Designing a nanobody against the sulfur reduction protein DsrE

The target is bacterial DsrE, possibly a single domain of it: MSGRMGRQTHFTVGWIIADIESALSRRESSVSPADETLHIDVPVELEEVKVVFSVASLTFEGDMPAVLFHLGIVAADATAWQASSHVVAVFHTNAGHVTLDDQAYNANRHVSTGNPYKPVLADLIAKGVHVELCGATARANGWRNADLIPGTRINRNAMARLTQLVQQGYVKISEA

The starting nanobody, numbered sequentially along its chain: EVQLVESGGGLVQAGGSLRLSCVASGITISNKNMAWYRQPPGNERDWVATIWGFWELYADSVKGRFTVSRDNAKNTLYLQMNSLEPEDTATYYCWDFGKNIWGQGTLVTVSS

The two are predicted to dock like this:
């Protein structure tokens, strides 16, 4: 029994941002006026989004890896602000399997579903997020470039890449 | 104990519509990674759609025709299938990633 993840995801950046605000408005329009509305007391708008995520392991909110959700929010915000966007996610250590295409994922995780993260990662890549796998992690596991979700890049190693990006002015976010 | 029960399958003419339901018990499905897969007769099980947070993602073969959604109050996942084609004939399964649990499936047959 095997499952396949599709290559094309339907996600418009404007729709996600409009969907968050529209979901709040839609809920208000489908709910009586007595409900309280959300007010943002500390608004943020950036002209440049320059961030690298160091992903050593997955931290979950339920079954949702926080990093994938947060990458989605960061990408959506950058588009809503019309900001210049430089978003890099560096998977390493215990999180490298997230970047595997279906066959390699199945072998690594001993499953037959394919990589359940692939649709989200493919969507993020299509939206300009740079998804990278640590070269040291790839070597340690015998993974080659062909084993990864299309569009995933392998860097020299996560530590060198993170150092490089921080020295270039990236804000570093660690999700685990 | 977690259970997923699909329903809503049946025989439909090409161009028709069906809505599949997957009722979950033993878990709350809000904010869960939930998916629909299908297994055509004599073939492997293929991914159809995923709902995860505000993401709704589709296989290319169904994009624009199928819509995944959930009703948190009823703890139910839906697959709205429009413009059905004979190639959509399959047993449809819902899947909970977190527990790696499958429903028993519901058969959809699309006649030409």
């Amino acid at each position: 029994m095997s499952g396949r993840m599709g290559r094309q995801t339907h996600f418009t950046v404007g729709w996600i941002i409009a969907d968050i605000e529209s979901a709040l408005s839609r809920r208000e329009s489908s709910v009586s006026p007595a409900d309280e509305t959300l007010h943002i007391d500390v608004p943020v708008e950036l002209e440049e989004v320059k961030v690298v995520f160091s992903v050593a392991s997955l931290t979950f909110e339920g079954d949702m890896p926080a990093v994938l959700f947060h990458l989605g929010i960061v990408a959506a915000d950058a588009t809503a602000w019309q900001a210049s966007s430089h978003v890099v996610a560096v998977f390493h250590t215990n999180a490298g399997h997230v970047t595997l295409d279906d066959q390699a994922y199945n072998a690594n995780r001993h499953v037959s579903t394919g990589n359940p993260y692939k649709p989200v990662l493919a969507d993020l890549i299509a939206k300009g997020v740079h998804v990278e796998l640590c070269g040291a992690t790839a070597r340690a596991n015998g993974w080659r470039n062909a084993d990864l979700i299309p569009g995933t890049r392998i860097n020299r190693n996560a530590m060198a890449r993170l150092t490089q990006l921080v020295q270039q002015g990236y804000v570093k976010i660690s999700e685990a | 104990e977690v259970q997923l029960v699909e329903s809503g399958g049946g025989l439909v003419q090409a161009g028709g519509s069906l809505r599949l339901s997957c009722v979950a018990s033993g878990i709350t499905i809000s904010n869960k990674n939930m998916a629909w897969y299908r297994q055509p007769p004599g073939n492997e099980r293929d991914w159809v759609a995923t709902i995860w947070g505000f993401w709704e993602l589709y296989a290319d073969s169904v994009k624009g025709r199928f819509t995944v959604s959930r009703d948190n109050a009823k703890n139910t996942l839906y697959l709205q299938m429009n413009s059905l084609e004979p190639e959509d004939t399959a047993t449809y399964y819902c899947w909970d990633f977190g527990k790696n649990i499958w429903g028993q499936g519901t058969l959809v047959t699309v006649s030409s």

All structures and outcomes here are model predictions, and none has been tested by experiment.

Problem: What happens when the binder takes G to R at position 53, in CDR2?

Solution: Computed binding goes up. Glycine only grazes target M64, whereas arginine forms a salt bridge with target E61 and lies against M64 and F69. Its long chain and charged tip seem to suit an acid beside a hydrophobic patch. This variant becomes the running best.

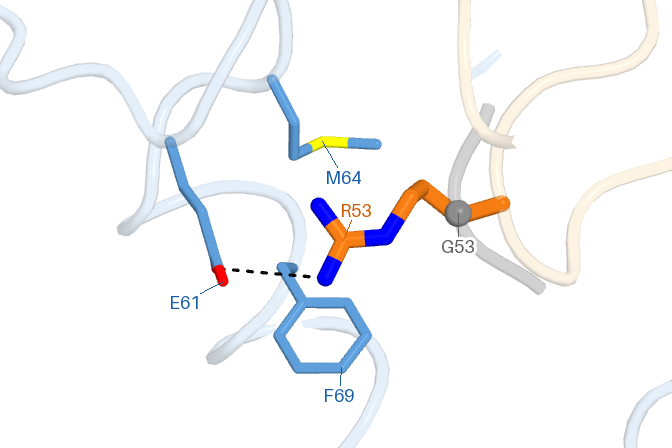
G to R at position 53 near target E61, M64 and F69, with the old side chain gray, the new one orange and target residues blue. Throughout, dashed lines are the polar contacts of just the one model drawn; the text goes by what most predictions agree on, which may be fewer bonds.

Problem: How does W to S at position 55, also in CDR2, compare?

Solution: It is strongly disfavored by the calculation. Tryptophan covers target M64, L68, F69, G72 and V120 and hydrogen-bonds to D123. With serine, the model cannot place the binder reliably, probably because so small a side chain leaves that surface uncovered. W55 stays.

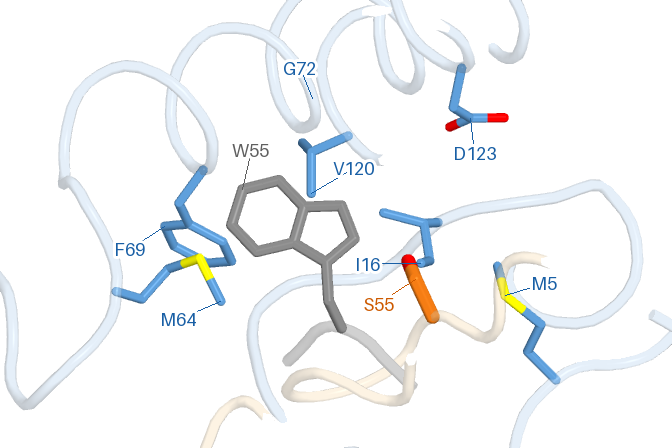
W to S at position 55, with target M64, F69, G72, V120 and D123.

Problem: In CDR1, what follows from K to R at position 32 together with N to Y at position 33?

Solution: Computed binding rises sharply. Arginine, like lysine, just brushes target D63. Tyrosine keeps the hydrogen bond from its backbone to D63, while adding packing on target P116 and a hydrogen bond to that proline's backbone. The pose shifts: binder Y37 settles against target T113, though some contacts go, including the bridge from binder R53. The new contacts point to tyrosine, but the pair shares the credit, and both edits are carried forward.

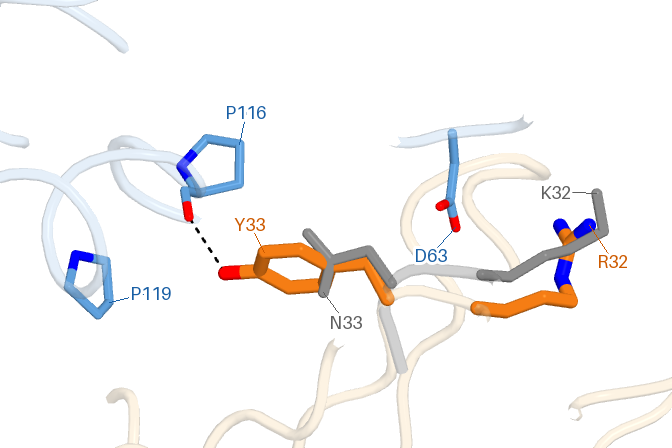
K to R at position 32 and N to Y at position 33, with target D63, P116 and P119.

Problem: What about F to H at position 97, in CDR3?

Solution: The edit is predicted to be helpful. Both rings rest on target P116 and Y117, but histidine also hydrogen-bonds to the backbone of target D63, which likely explains the gain. As the pose adjusts, binder R32 packs against D63, and binder W52 exchanges target D63 and P65 for F69. H97 joins the running best, in which the bridge from binder R53 to target E61 is present again.

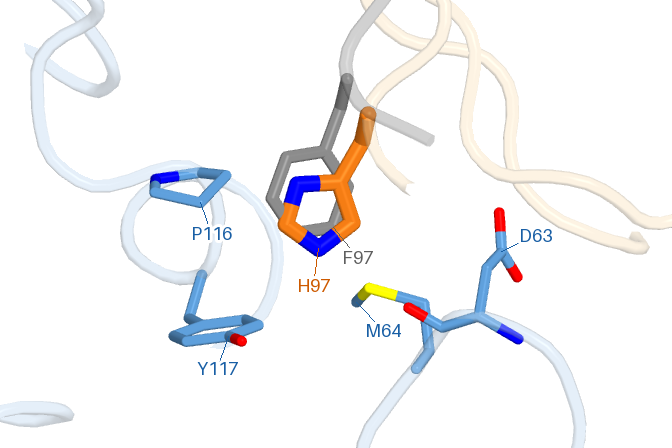
F to H at position 97, with target D63, M64, P116 and Y117.

Problem: How does the design respond to R to G at position 53 with E to I at position 56, both in CDR2?

Solution: Computed binding drops steeply. Glycine gives up the salt bridge to target E61 and the packing on F69. At 56, glutamate hardly reaches target F11, and isoleucine finds no stable partner. Losing arginine is the likelier cause, given its earlier benefit, though isoleucine may contribute. Neither edit is kept.

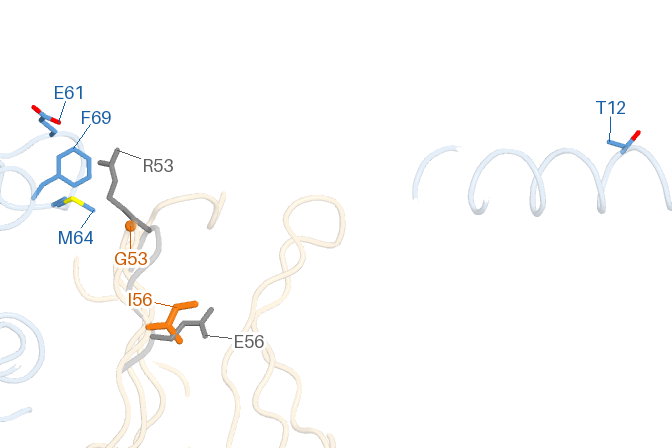
R to G at position 53 and E to I at position 56, with target T12, E61, M64 and F69.

Problem: Now take Y to F at position 33 and E to L at position 56. What is the result?

Solution: The pair is predicted to be very harmful. Phenylalanine still sits on target P116 and picks up Y117, but loses M64 and the hydrogen bond to the P116 backbone. Leucine only skims target F11 and T12. The missing hydroxyl is a plausible cause, although leucine's share cannot be separated. The running best stands.

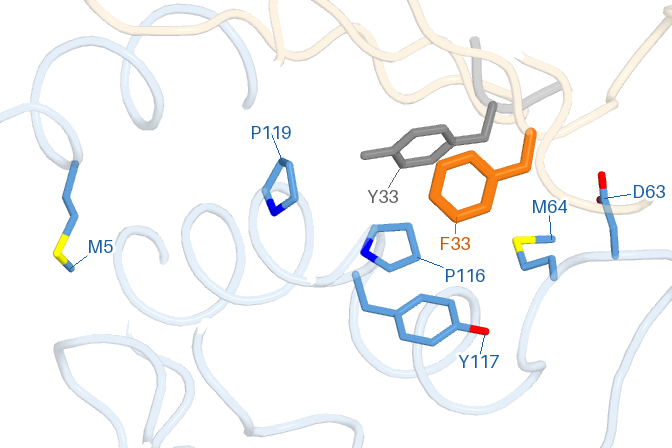
Y to F at position 33, with target D63, M64, P116 and Y117.

Problem: Where do E to D at position 56 and A to I at position 59, both in CDR2, leave the design?

Solution: Computed binding is about unchanged. The old side chains lightly touch target F11 and Q8, respectively, and the new ones make no lasting contact. Binder F54 also leaves target I20, at no evident cost. The variant is not adopted.

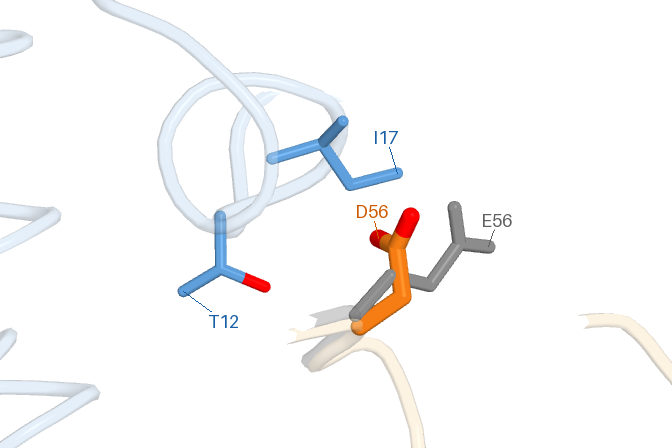
E to D at position 56, with target T12 and I17.

Problem: What does L to I at position 57, in CDR2, do?

Solution: The calculation strongly disfavors it. Both isomers contact target P119, V120 and D123, so those contacts do not explain the result. The pose moves, however, and binder Y33 loses its packing on target P116 while binder Y37 loses its hold on T113. Isoleucine branches closer to the backbone, which may nudge the binder out of register. Leucine remains.

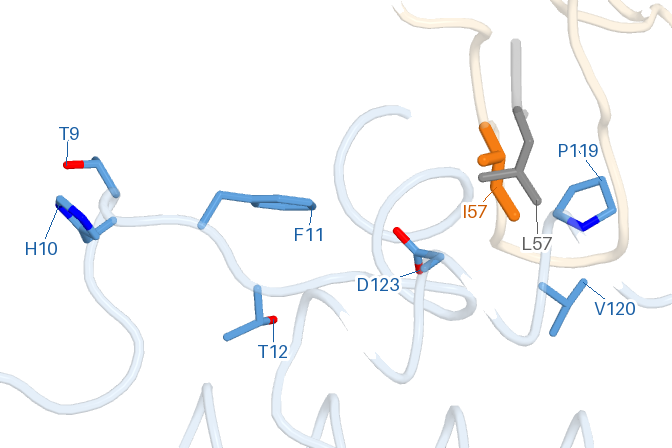
L to I at position 57, with target F11, P119, V120 and D123.

Problem: And L to V at position 57?

Solution: Computed binding falls a long way. Valine reaches target P119 and D123 but misses V120, and binder Y37 again stops packing on target T113. Valine shares isoleucine's early branch, suggesting that this site needs leucine's shape as well as its hydrophobicity. The running best is unchanged.

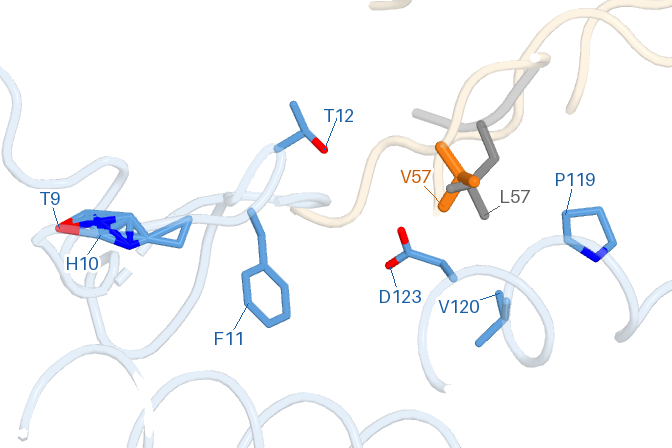
L to V at position 57, with target F11, P119, V120 and D123.

Problem: Within CDR2, what comes of W to E at position 52 with F to Y at position 54?

Solution: This variant is heavily disfavored by the calculation. In the running best, W52 lies across target M64, L68, F69 and V120, and F54 touches target I20 and A23. The variant yields no trustworthy pose. Putting a charge on that nonpolar patch is the likely problem, but tyrosine is not tested alone. Both edits are dropped.

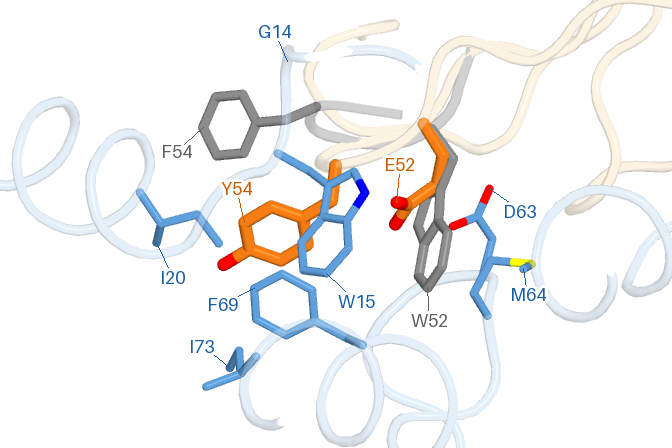
W to E at position 52 and F to Y at position 54, with the variant laid onto the earlier pose near target I20, M64 and F69.

Problem: How do Y to M at position 33 and R to K at position 53 fare together?

Solution: They are predicted to be highly harmful. Methionine, like phenylalanine, contacts target P116 and Y117 but cannot hydrogen-bond to the P116 backbone. Lysine keeps the positive charge, yet rests on target M64 without bridging to E61. Either loss could account for the decline, and Y33 and R53 stay.

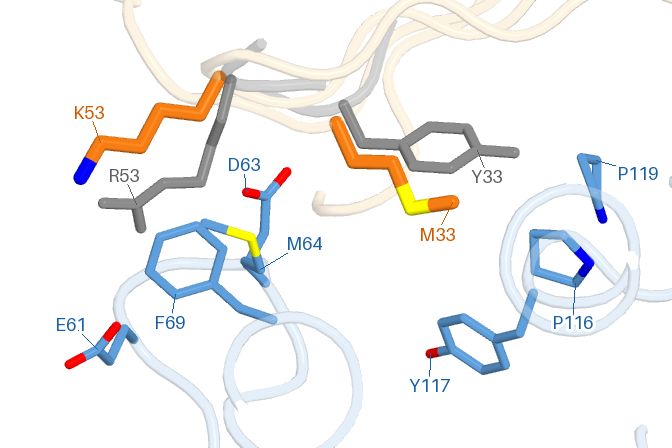
Y to M at position 33 and R to K at position 53, with target E61, M64, P116 and Y117.

Problem: What if L to I at position 57 is combined with A to L at position 59?

Solution: Computed binding goes down markedly. Isoleucine holds target P119 and V120 but not D123, and binder Y37 loses its packing on target T113. Leucine at 59 makes no consistent contact. Isoleucine alone already brings a large predicted loss, so it probably drives this one. The variant is set aside.

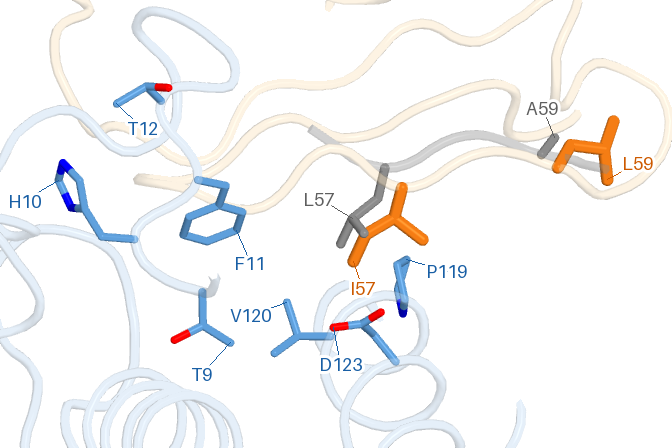
L to I at position 57 and A to L at position 59, with target H10, P119, V120 and D123.

Problem: What is the effect of Y to H at position 58, in CDR2?

Solution: It is predicted to be harmless, though no improvement. Tyrosine leans on target H10, while histidine merely grazes target Q8. That packing apparently contributes little. The running best keeps Y58.

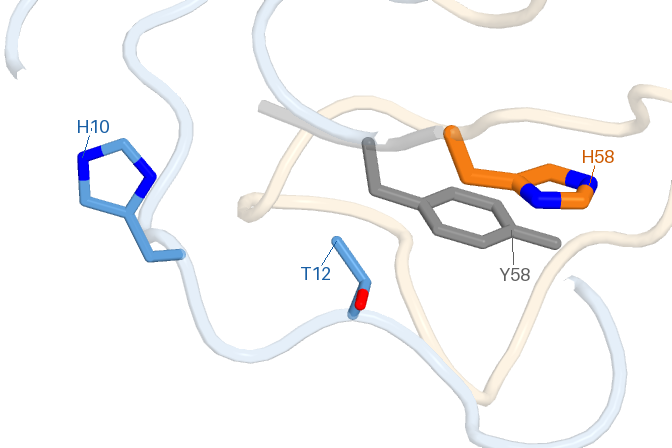
Y to H at position 58, with target H10 and T12.

Problem: How does Y to E at position 58 with A to T at position 59 turn out?

Solution: The calculation rates it about level with the running best. Glutamate trades packing on target H10 for a salt bridge with target R4, and threonine has no steady partner. A bridge to a loop near the chain's end may be too exposed to add much, or contacts lost as the pose shifts may offset it. Neither edit is carried forward.

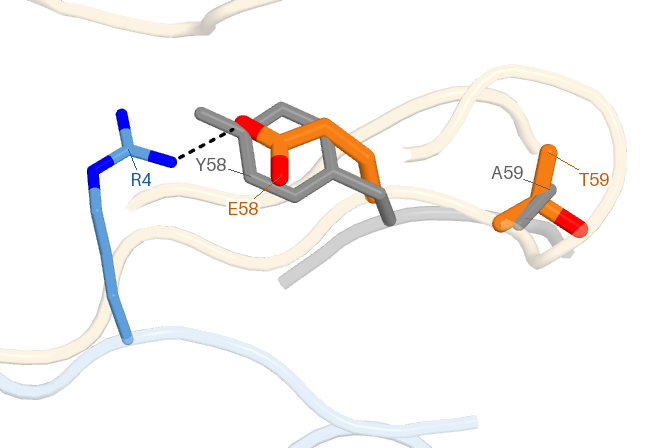
Y to E at position 58 and A to T at position 59, with the old binder laid onto the new pose near target R4.

Problem: What does Y to L at position 58 bring?

Solution: Computed binding stays much the same. Leucine leaves target H10 and only brushes F11. With polar, acidic and hydrophobic replacements all tolerated, this position appears peripheral. The running best holds.

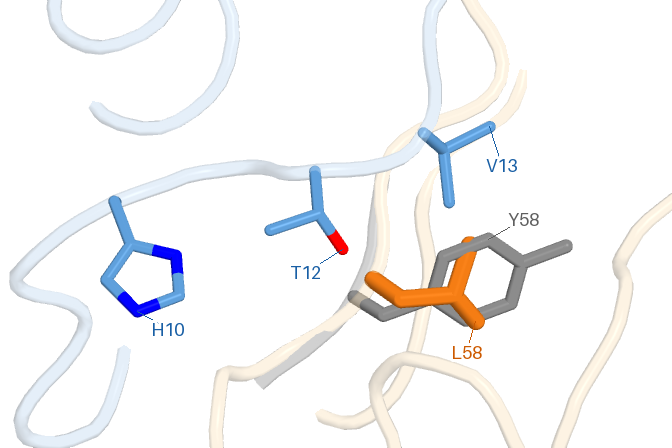
Y to L at position 58, with target H10, T12 and V13.

The best design overall carries K to R at position 32, N to Y at position 33, G to R at position 53 and F to H at position 97. It has a confidently modelled interface and far better predicted binding than the start.

Its sequence is: EVQLVESGGGLVQAGGSLRLSCVASGITISNRYMAWYRQPPGNERDWVATIWRFWELYADSVKGRFTVSRDNAKNTLYLQMNSLEPEDTATYYCWDHGKNIWGQGTLVTVSS

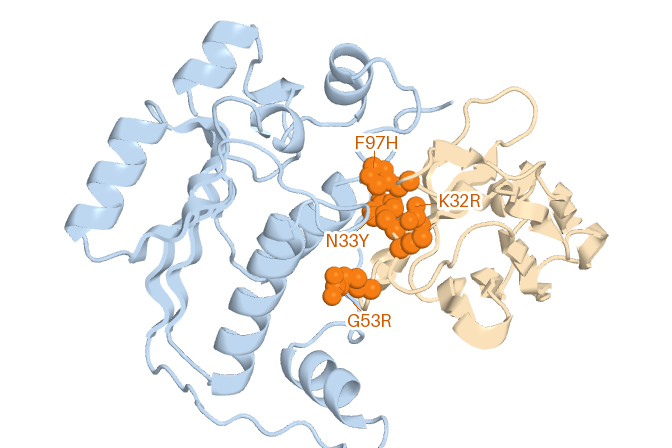
The final complex, with the target pale blue, the binder pale orange and side chains that differ from the start as orange spheres.

What does DsrE want from a binder? The predictions favor large aromatics over the hydrophobic surface around target M64, F69 and V120, supplied by binder W52 and W55, and leucine at binder position 57 against target P119 and V120. Beside these, they favor rings that both pack and hydrogen-bond: binder Y33, introduced with R32, reaches the backbone of target P116, and binder H97 that of target D63. Arginine at binder position 53 suits target E61, and designs that move binder Y37 off target T113 fare poorly.

The predictions argue against shrinking binder W55 or putting isoleucine or valine at 57. From paired edits, they also caution against an acid at 52, losing the tyrosine at 33, lysine at 53 and possibly a hydrophobic residue at 56. Binder positions 58 and 59 appear tolerant, but none of the replacements tried there brings a predicted gain.